# Designing a minibinder for Tsukamurella FlgN

The starting design is a 68-residue minibinder with three helices, set against the flagellar protein FlgN from Tsukamurella. Every structure and effect described here is a model's prediction, plausible but not verified by measurement.

Target sequence: MTGPAPQLTANEVSMHLLALARELDRLTSALNNEDVELARMSEELKLADARAFLGAEGSVDARKAIAVTQTAELRAAVAVKEAVVRGLIRESKALYARIDVGRTHGVNLRSELKTLGVQP

Starting design: ETVIEAFRKYIKAQPELAGILKDGDDDDPGTFKKALKKYLKAFKKFEKILDKDPSVEDLEKLFKLIKQ

Predicted complex (target, then binder):
């Protein structure tokens, strides 16, 4: 191996960037899946809420109360799924930033090797 | 406060409302209105905790708890 262990070679930087790209692909797939599931769950909640209200008896306030007690867990699940989607977007942005830093490091390392007459 | 703690506070308000619905032969409309408002307020508090950007890992743990 060239040089002391604490410095990354161009090959090591390239392998790290490939690992980040694979992680980004997994996040993108997860985000797409969660968006589809969120849409499905959102419609399920609308239908469950409407069915609970229409099937309930009593005043408007009593029927609303029945509907919320019957849909409470699904409503929370939808809210959590919305937060998951937001969280995956944040993670994707952070990962893009890490990839950009790695690309800058790789460009700098390649430039140093060219200056010394060494090709990567 | 964790997202799991916020969820538990929210879901705990549901039995209170359900109990009022069962016991309400001579319902005071104000009692229903107050109970429903309390429940909706608990959900808004839960939503606020979700808006504090909890980790995806914590959110997925909570989602599994809700769905079990």

The binder lies along a helical stretch of the target, from about Ala62 to Arg90, that is rich in alanine and valine. Binder helix 1 covers the early and middle part, helix 2 runs most of its length, and helix 3 covers the later part. Binder Asp51 and Asp53 form salt bridges with target Arg86 and Arg90, respectively.

Each trial makes substitutions in the working design, the best binder up to that point, and is compared with it. Residues belong to the binder unless marked as the target's.

## Trial 1: glycine in place of Ala18, phenylalanine in place of Leu21

What would you expect these substitutions to do to binding strength, if anything?

Prediction: Probably weaken it greatly, so neither is kept. In helix 1, position 18 only grazes target Thr69 before and after. Phe21 retains leucine's contacts with target Ala65 and Ile66 but loses Ala62. Glycine may destabilize the helix, or the ring may fit poorly.

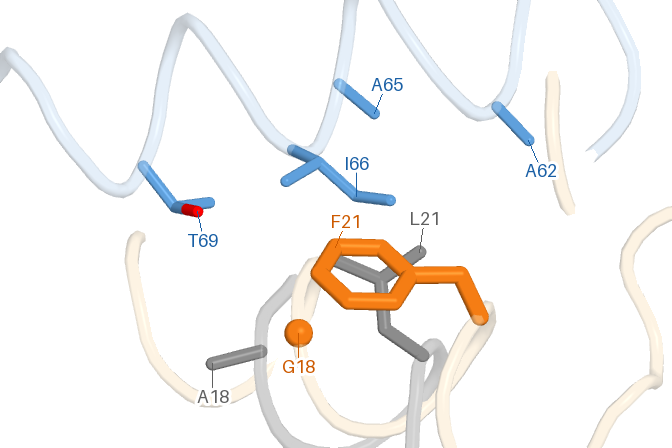
Phenylalanine at 21 and glycine at 18 near target Ala62, Ala65, Ile66 and Thr69, with old side chains gray, new ones orange and target residues blue. In every panel, a dashed line is a polar contact in that particular model; the text follows the consensus of the predictions, so the two can differ.

## Trial 2: threonine in place of Ile11, phenylalanine in place of Tyr39

Is this variant a stronger binder than the working design, or a weaker one?

Prediction: Neither; it binds about equally, and the working design stands. Thr11 in helix 1 gives up isoleucine's hold on target Ala72 and Glu73. Phe39 in helix 2 lacks the hydroxyl that hydrogen-bonds to the backbone of target Val68, but still touches that residue and adds Ala72. The lost contacts may be dispensable, or offset by the gain.

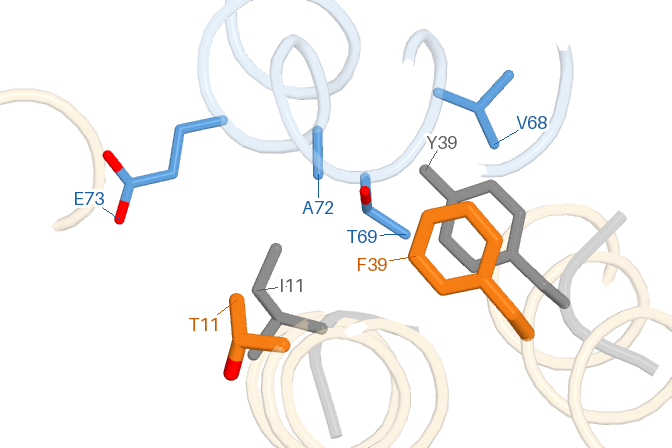
Phenylalanine at 39 and threonine at 11, with target Val68, Thr69, Ala72 and Glu73.

## Trial 3: glutamate in place of Ala18, methionine in place of Phe46

Is binding to the target preserved in this variant?

Prediction: No, it is sharply reduced, and the pair is dropped. Glu18 merely brushes target Thr69, as alanine does, and Met46 in helix 2 still meets target Ala76. Elsewhere, Ile11 loses target Ala72 and Glu73, but trial 2 tolerates that loss, so the contacts leave the decline unexplained.

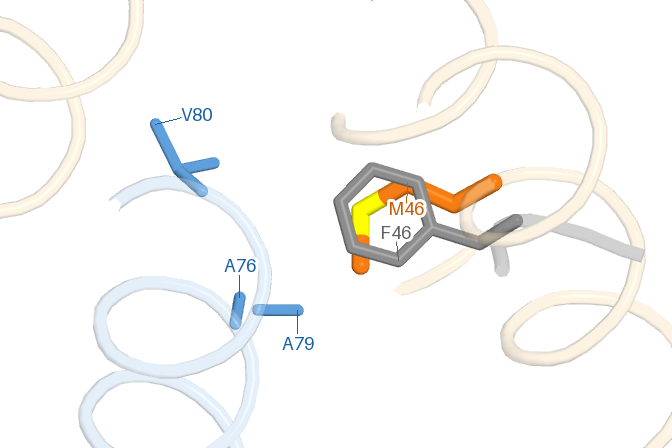
Methionine at 46, with target Ala76, Ala79 and Val80.

## Trial 4: tyrosine in place of Leu50, valine in place of Leu59

How would you expect binding strength to respond?

Prediction: It probably falls steeply, and both leucines stay. Leu50 in helix 2 covers target Ala79, Val80 and Ala83, while Leu59 in helix 3 covers Val80, Ala83 and Val84. The variant cannot be placed reliably on the target. Tyrosine may crowd this shared nonpolar patch, or valine may fall short of it.

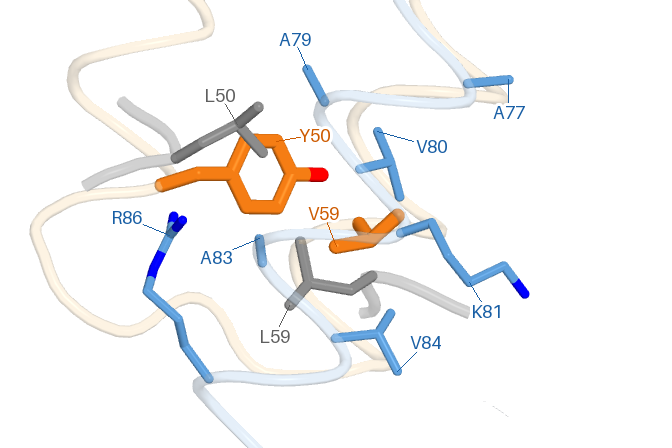
Tyrosine at 50 and valine at 59, overlaid on the earlier pose near target Ala79, Val80, Ala83 and Val84.

## Trial 5: glutamine in place of Phe46, threonine in place of Ile66

Which better describes this variant, a stronger binder or a weaker one?

Prediction: A much weaker one, which is set aside. Phe46 rests on target Ala76, and the binder's Ile66, in helix 3, meets target Glu73, Ala76 and Ala77. No dependable binding arrangement emerges for the variant. Alanine side chains offer no hydrogen bonds, so polar replacements plausibly suit them poorly.

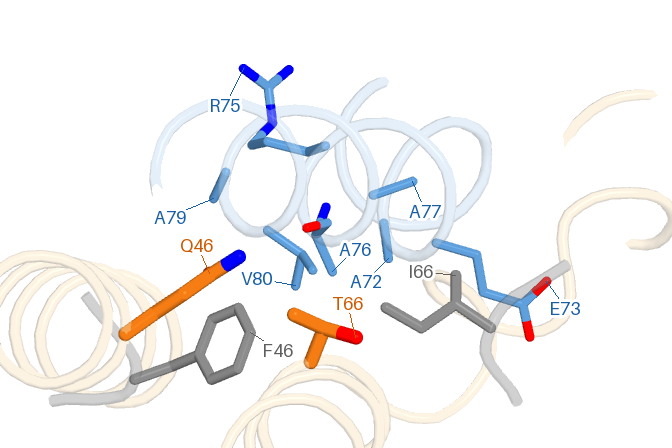
Threonine at 66 and glutamine at 46, overlaid on the earlier pose near target Glu73, Ala76 and Ala77.

## Trial 6: tyrosine in place of Ala18, phenylalanine in place of Leu50

Does this variant preserve binding?

Prediction: No, binding drops heavily, and neither substitution is kept. Rings replace a small residue near target Thr69 and the leucine over target Ala79, Val80 and Ala83, leaving the binder's placement uncertain. A second ring at 50 suggests crowding, but every variant changing Ala18 also fares badly.

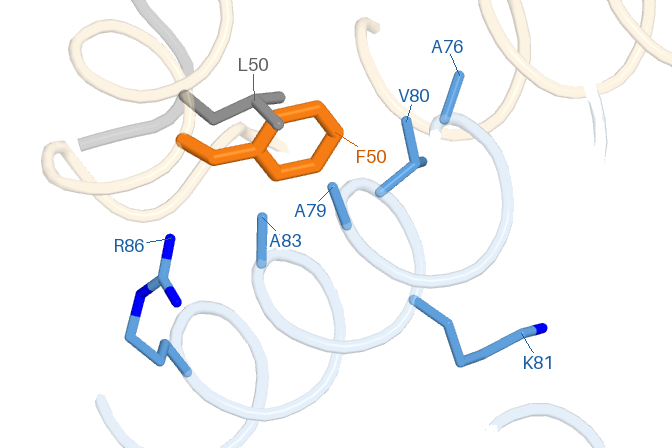
Phenylalanine at 50, overlaid on the earlier pose near target Ala79, Val80 and Ala83.

## Trial 7: methionine in place of Tyr10, aspartate in place of Phe43

What, if anything, would you expect this pair to do to binding?

Prediction: Probably weaken it severely, so the working design stands. Tyr10 in helix 1 lies against target Ala72 and Ala76 and hydrogen-bonds to the Ala72 backbone. Phe43 in helix 2 leans on target Arg75. The model finds no convincing fit for the variant. Aspartate could in principle pair with arginine, but losing either ring's broad surface may cost more.

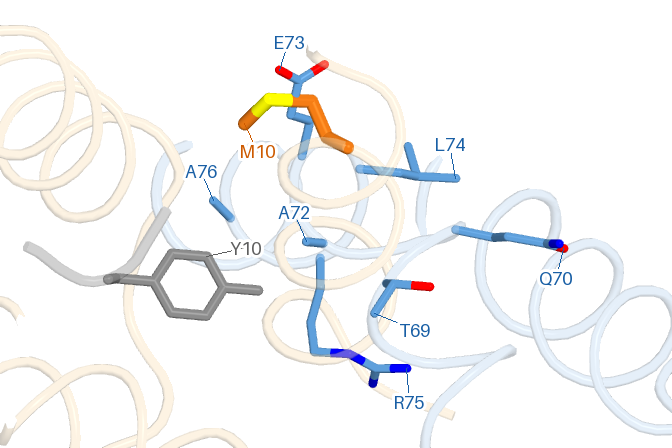
Methionine at 10, overlaid on the earlier pose near target Ala72, Arg75 and Ala76.

## Trial 8: lysine in place of Leu36, isoleucine in place of Val56

Is this a stronger binder than the working design, or a weaker one?

Prediction: A stronger binder, and it becomes the working design. Ile56 in helix 3 meets target Gly87 and Leu88 as valine does, and its extra carbon may better fill the space beside the glycine. Lys36 in helix 2 loses leucine's contact with target Ala65 and finds no consistent partner. Ile11 also loses target Glu73, and Phe32 loses target Ala62. These contacts do not explain the gain, and neither substitution can be credited alone.

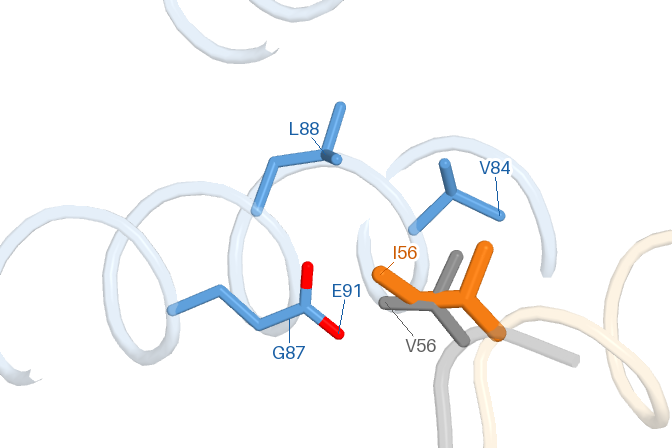
Isoleucine at 56, with target Val84, Gly87, Leu88 and Glu91.

## Trial 9: lysine in place of Tyr39, methionine in place of Phe46

Is binding preserved with these substitutions?

Prediction: No, it is greatly reduced, and both are discarded. Tyr39 sits against target Val68 and Phe46 against target Ala76, whereas the variant has no trustworthy position. Lysine brings charge to a nonpolar contact, but Met46 also accompanies the decline in trial 3, so either could be responsible.

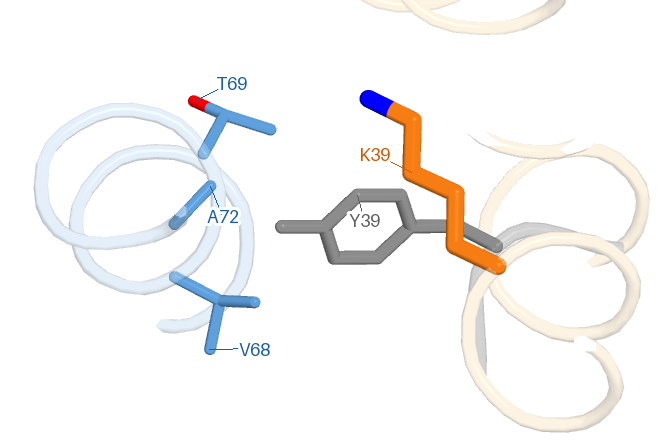
Lysine at 39, overlaid on the earlier pose near target Val68, Thr69 and Ala72.

## Trial 10: glutamate in place of Asp53, methionine in place of Leu59

What effect on binding strength would you expect?

Prediction: Probably a large loss, so neither is adopted. Asp53, in the loop between helices 2 and 3, pairs with target Arg90, and Leu59 covers target Val80, Ala83 and Val84. How the variant would dock is unresolved. Since charge and nonpolar character are conserved, length or shape may matter at one or both sites.

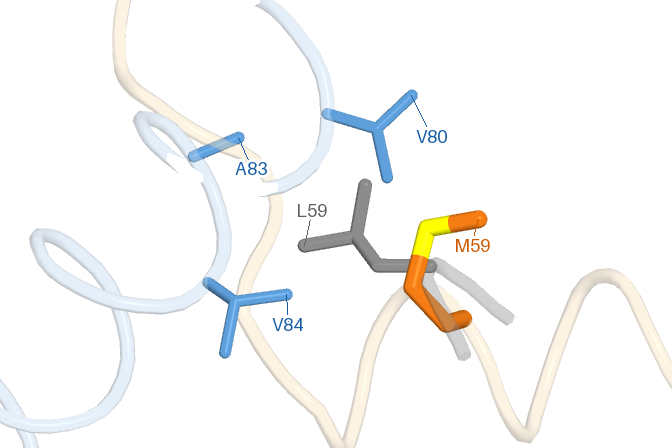
Methionine at 59, overlaid on the earlier pose near target Val80, Ala83 and Val84.

## Trial 11: phenylalanine in place of Tyr39 and of Asp53

Would you call this variant a stronger binder or a weaker one?

Prediction: A far weaker one, with no reliable placement, and it is not kept. The substitutions remove the hydrogen bond to target Val68 and the salt bridge to target Arg90. Phe39 is tolerated in trial 2, albeit in a different sequence, so suspicion falls mainly on losing the loop aspartate.

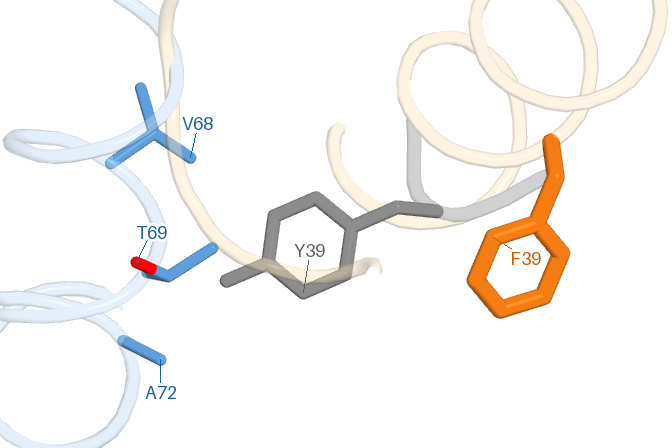
Phenylalanine at 39, overlaid on the earlier pose near target Val68, Thr69 and Ala72.

## Trial 12: methionine in place of Leu17, isoleucine in place of Leu50

Does binding hold up in this variant?

Prediction: No, it is reduced, and the working design stands. Met17 in helix 1 keeps target Thr69 and adds Ala65. Ile50 retains target Val80 and gains a backbone hydrogen bond with Arg86, but loses Ala79 and Ala83. With the earlier rings at 50, this suggests that leucine's shape suits the patch.

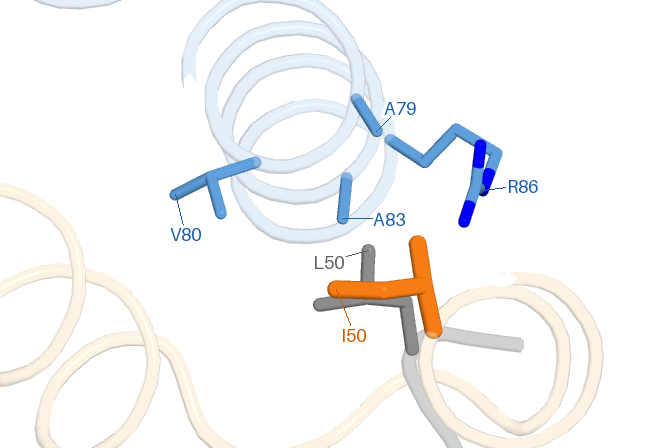
Isoleucine at 50, with target Ala79, Val80, Ala83 and Arg86.

## Trial 13: phenylalanine in place of Tyr10, isoleucine in place of Leu21

What would you expect these substitutions to do to binding, if anything?

Prediction: Probably nothing, and they are not carried forward. Phe10 keeps target Ala72 but loses the hydrogen bond and Ala76. Ile21 keeps target Ala65 and Ile66 but loses Ala62. Gln14 parts from target Thr69, and Tyr39 loses its hydrogen bond. Possibly in compensation, Phe32, Lys33 and Tyr39 reach target Ala62, Asp61 and Ala72, respectively.

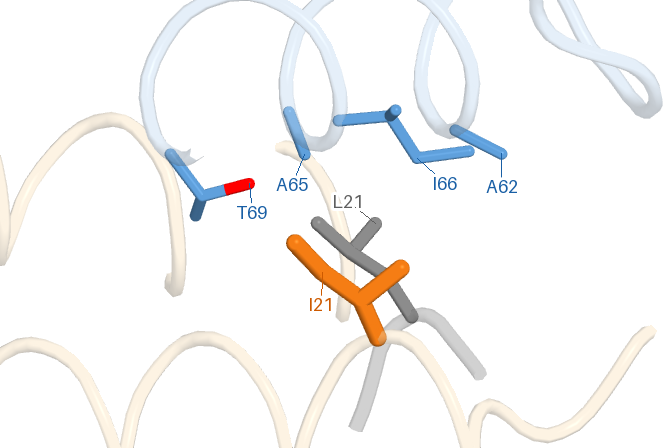
Isoleucine at 21, with target Ala62, Ala65, Ile66 and Thr69.

## Trial 14: leucine in place of Tyr39, glutamine in place of Glu60

Which describes this variant better, a stronger binder or a weaker one?

Prediction: A stronger binder, which becomes the working design. Leu39 forgoes tyrosine's hydrogen bond but nestles against target Val68 and Thr69. In helix 3, Glu60 sits near the like-charged target Glu34, whereas neutral Gln60 only skims Glu34 and Val84. Ile11 also regains target Glu73. Relieved repulsion, a better nonpolar fit, or both could explain the gain.

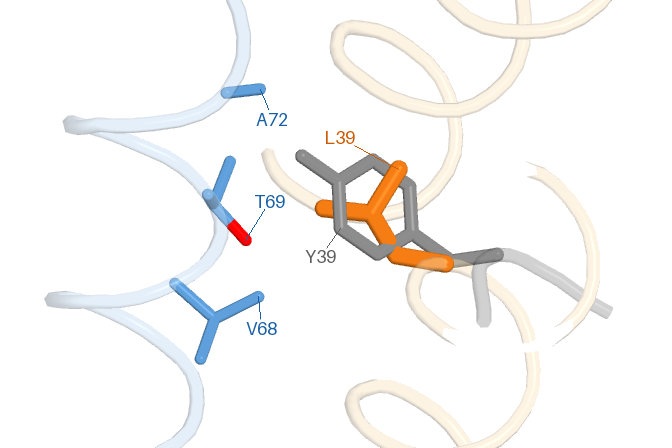
Leucine at 39, with target Val68, Thr69 and Ala72.

## Trial 15: lysine in place of Ile11, glutamine in place of Phe43

Is binding to the target preserved here?

Prediction: No, it is reduced, and neither is kept. Lys11 loses target Ala72 and only grazes Glu73, despite their opposite charges. Gln43 just brushes target Arg75, where phenylalanine covers both Arg75 and Ala79. Asp53 gains a salt bridge to target Arg86, but Gln14 loses its hydrogen bond to target Thr69, and Leu50 loses target Ala83. Since position 11 tolerates threonine in trial 2, the missing ring is the likelier cause.

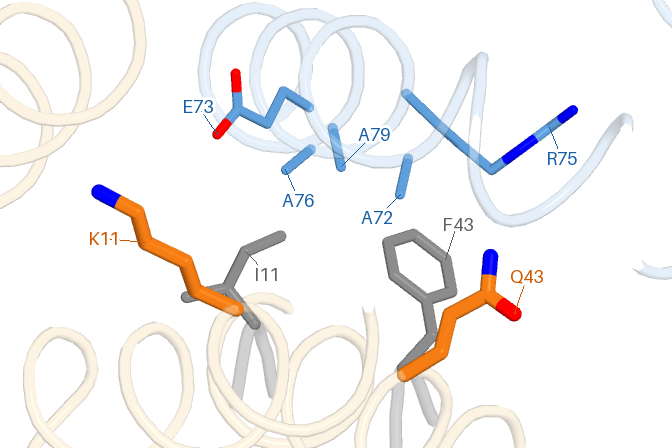
Glutamine at 43 and lysine at 11, with target Ala72, Glu73, Arg75 and Ala79.

## Trial 16: aspartate in place of Phe63, glutamate in place of Ile66

How would you expect this pair to affect binding strength?

Prediction: Probably weaken it drastically, so both are dropped. In helix 3, Phe63 spans target Met41, Ala77, Val80 and Lys81, and the binder's Ile66 covers target Glu73, Ala76 and Ala77. The model cannot settle the variant on the target. Burying acids on this largely nonpolar surface is probably costly, and target Glu73 may repel Glu66.

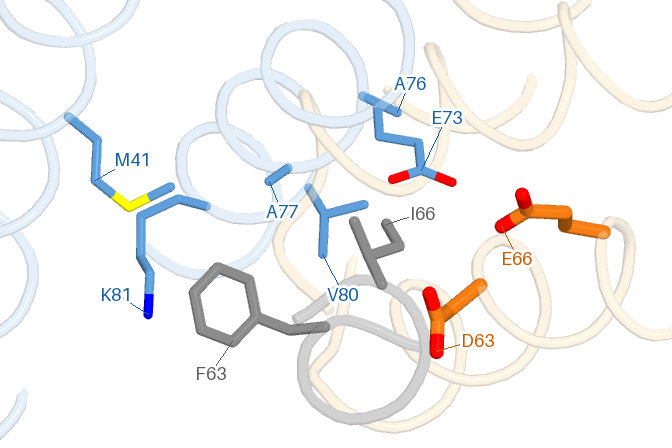
Glutamate at 66 and aspartate at 63, overlaid on the earlier pose near target Met41, Glu73, Ala77 and Val80.

## The resulting design

The best design overall comes from trial 14 and carries Lys36, Leu39, Ile56 and Gln60. It is predicted to bind more strongly than the start, with a confidently modelled interface. In this complex, Lys36 does touch target Ala65 and Val68, and Ile56 also reaches target Glu91.

Final design: ETVIEAFRKYIKAQPELAGILKDGDDDDPGTFKKAKKKLLKAFKKFEKILDKDPSIEDLQKLFKLIKQ

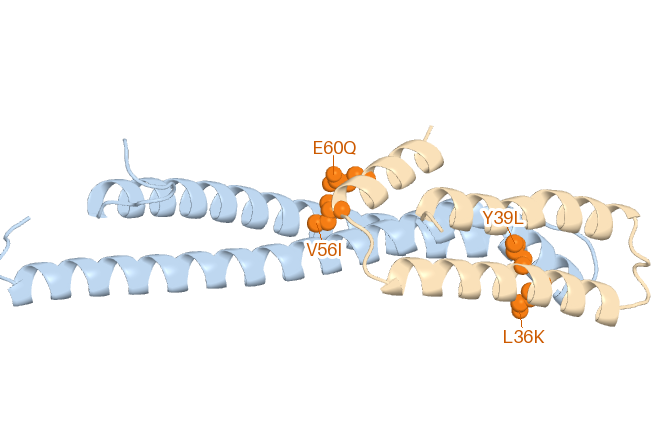
The whole final complex, with the target pale blue, the binder pale orange and side chains that differ from the start as orange spheres.

## What this target wants from a binder

The predictions favor well-fitted nonpolar side chains along the target's alanines and valines, although paired substitutions make each position's share an inference. The interface appears to rest on phenylalanine at 43, 46 and 63, leucine at 50 and 59, and isoleucine at 66, together covering the stretch from target Glu73 to Val84. Aspartates at 51 and 53 complement target Arg86 and Arg90.

The predictions also favor isoleucine at 56 together with lysine at 36, and leucine at 39 together with neutral glutamine at 60, near target Glu34. An aromatic ring at 10 and a small alanine at 18 look worth keeping, while the hydroxyls of Tyr10 and Tyr39 seem dispensable.

They disfavor polar or charged residues on the central patch, rings at 50, and replacing Asp53. Even conservative substitutions at 46, 50 and 59 appear only in variants predicted to bind more weakly, so shape probably matters as well as nonpolar character.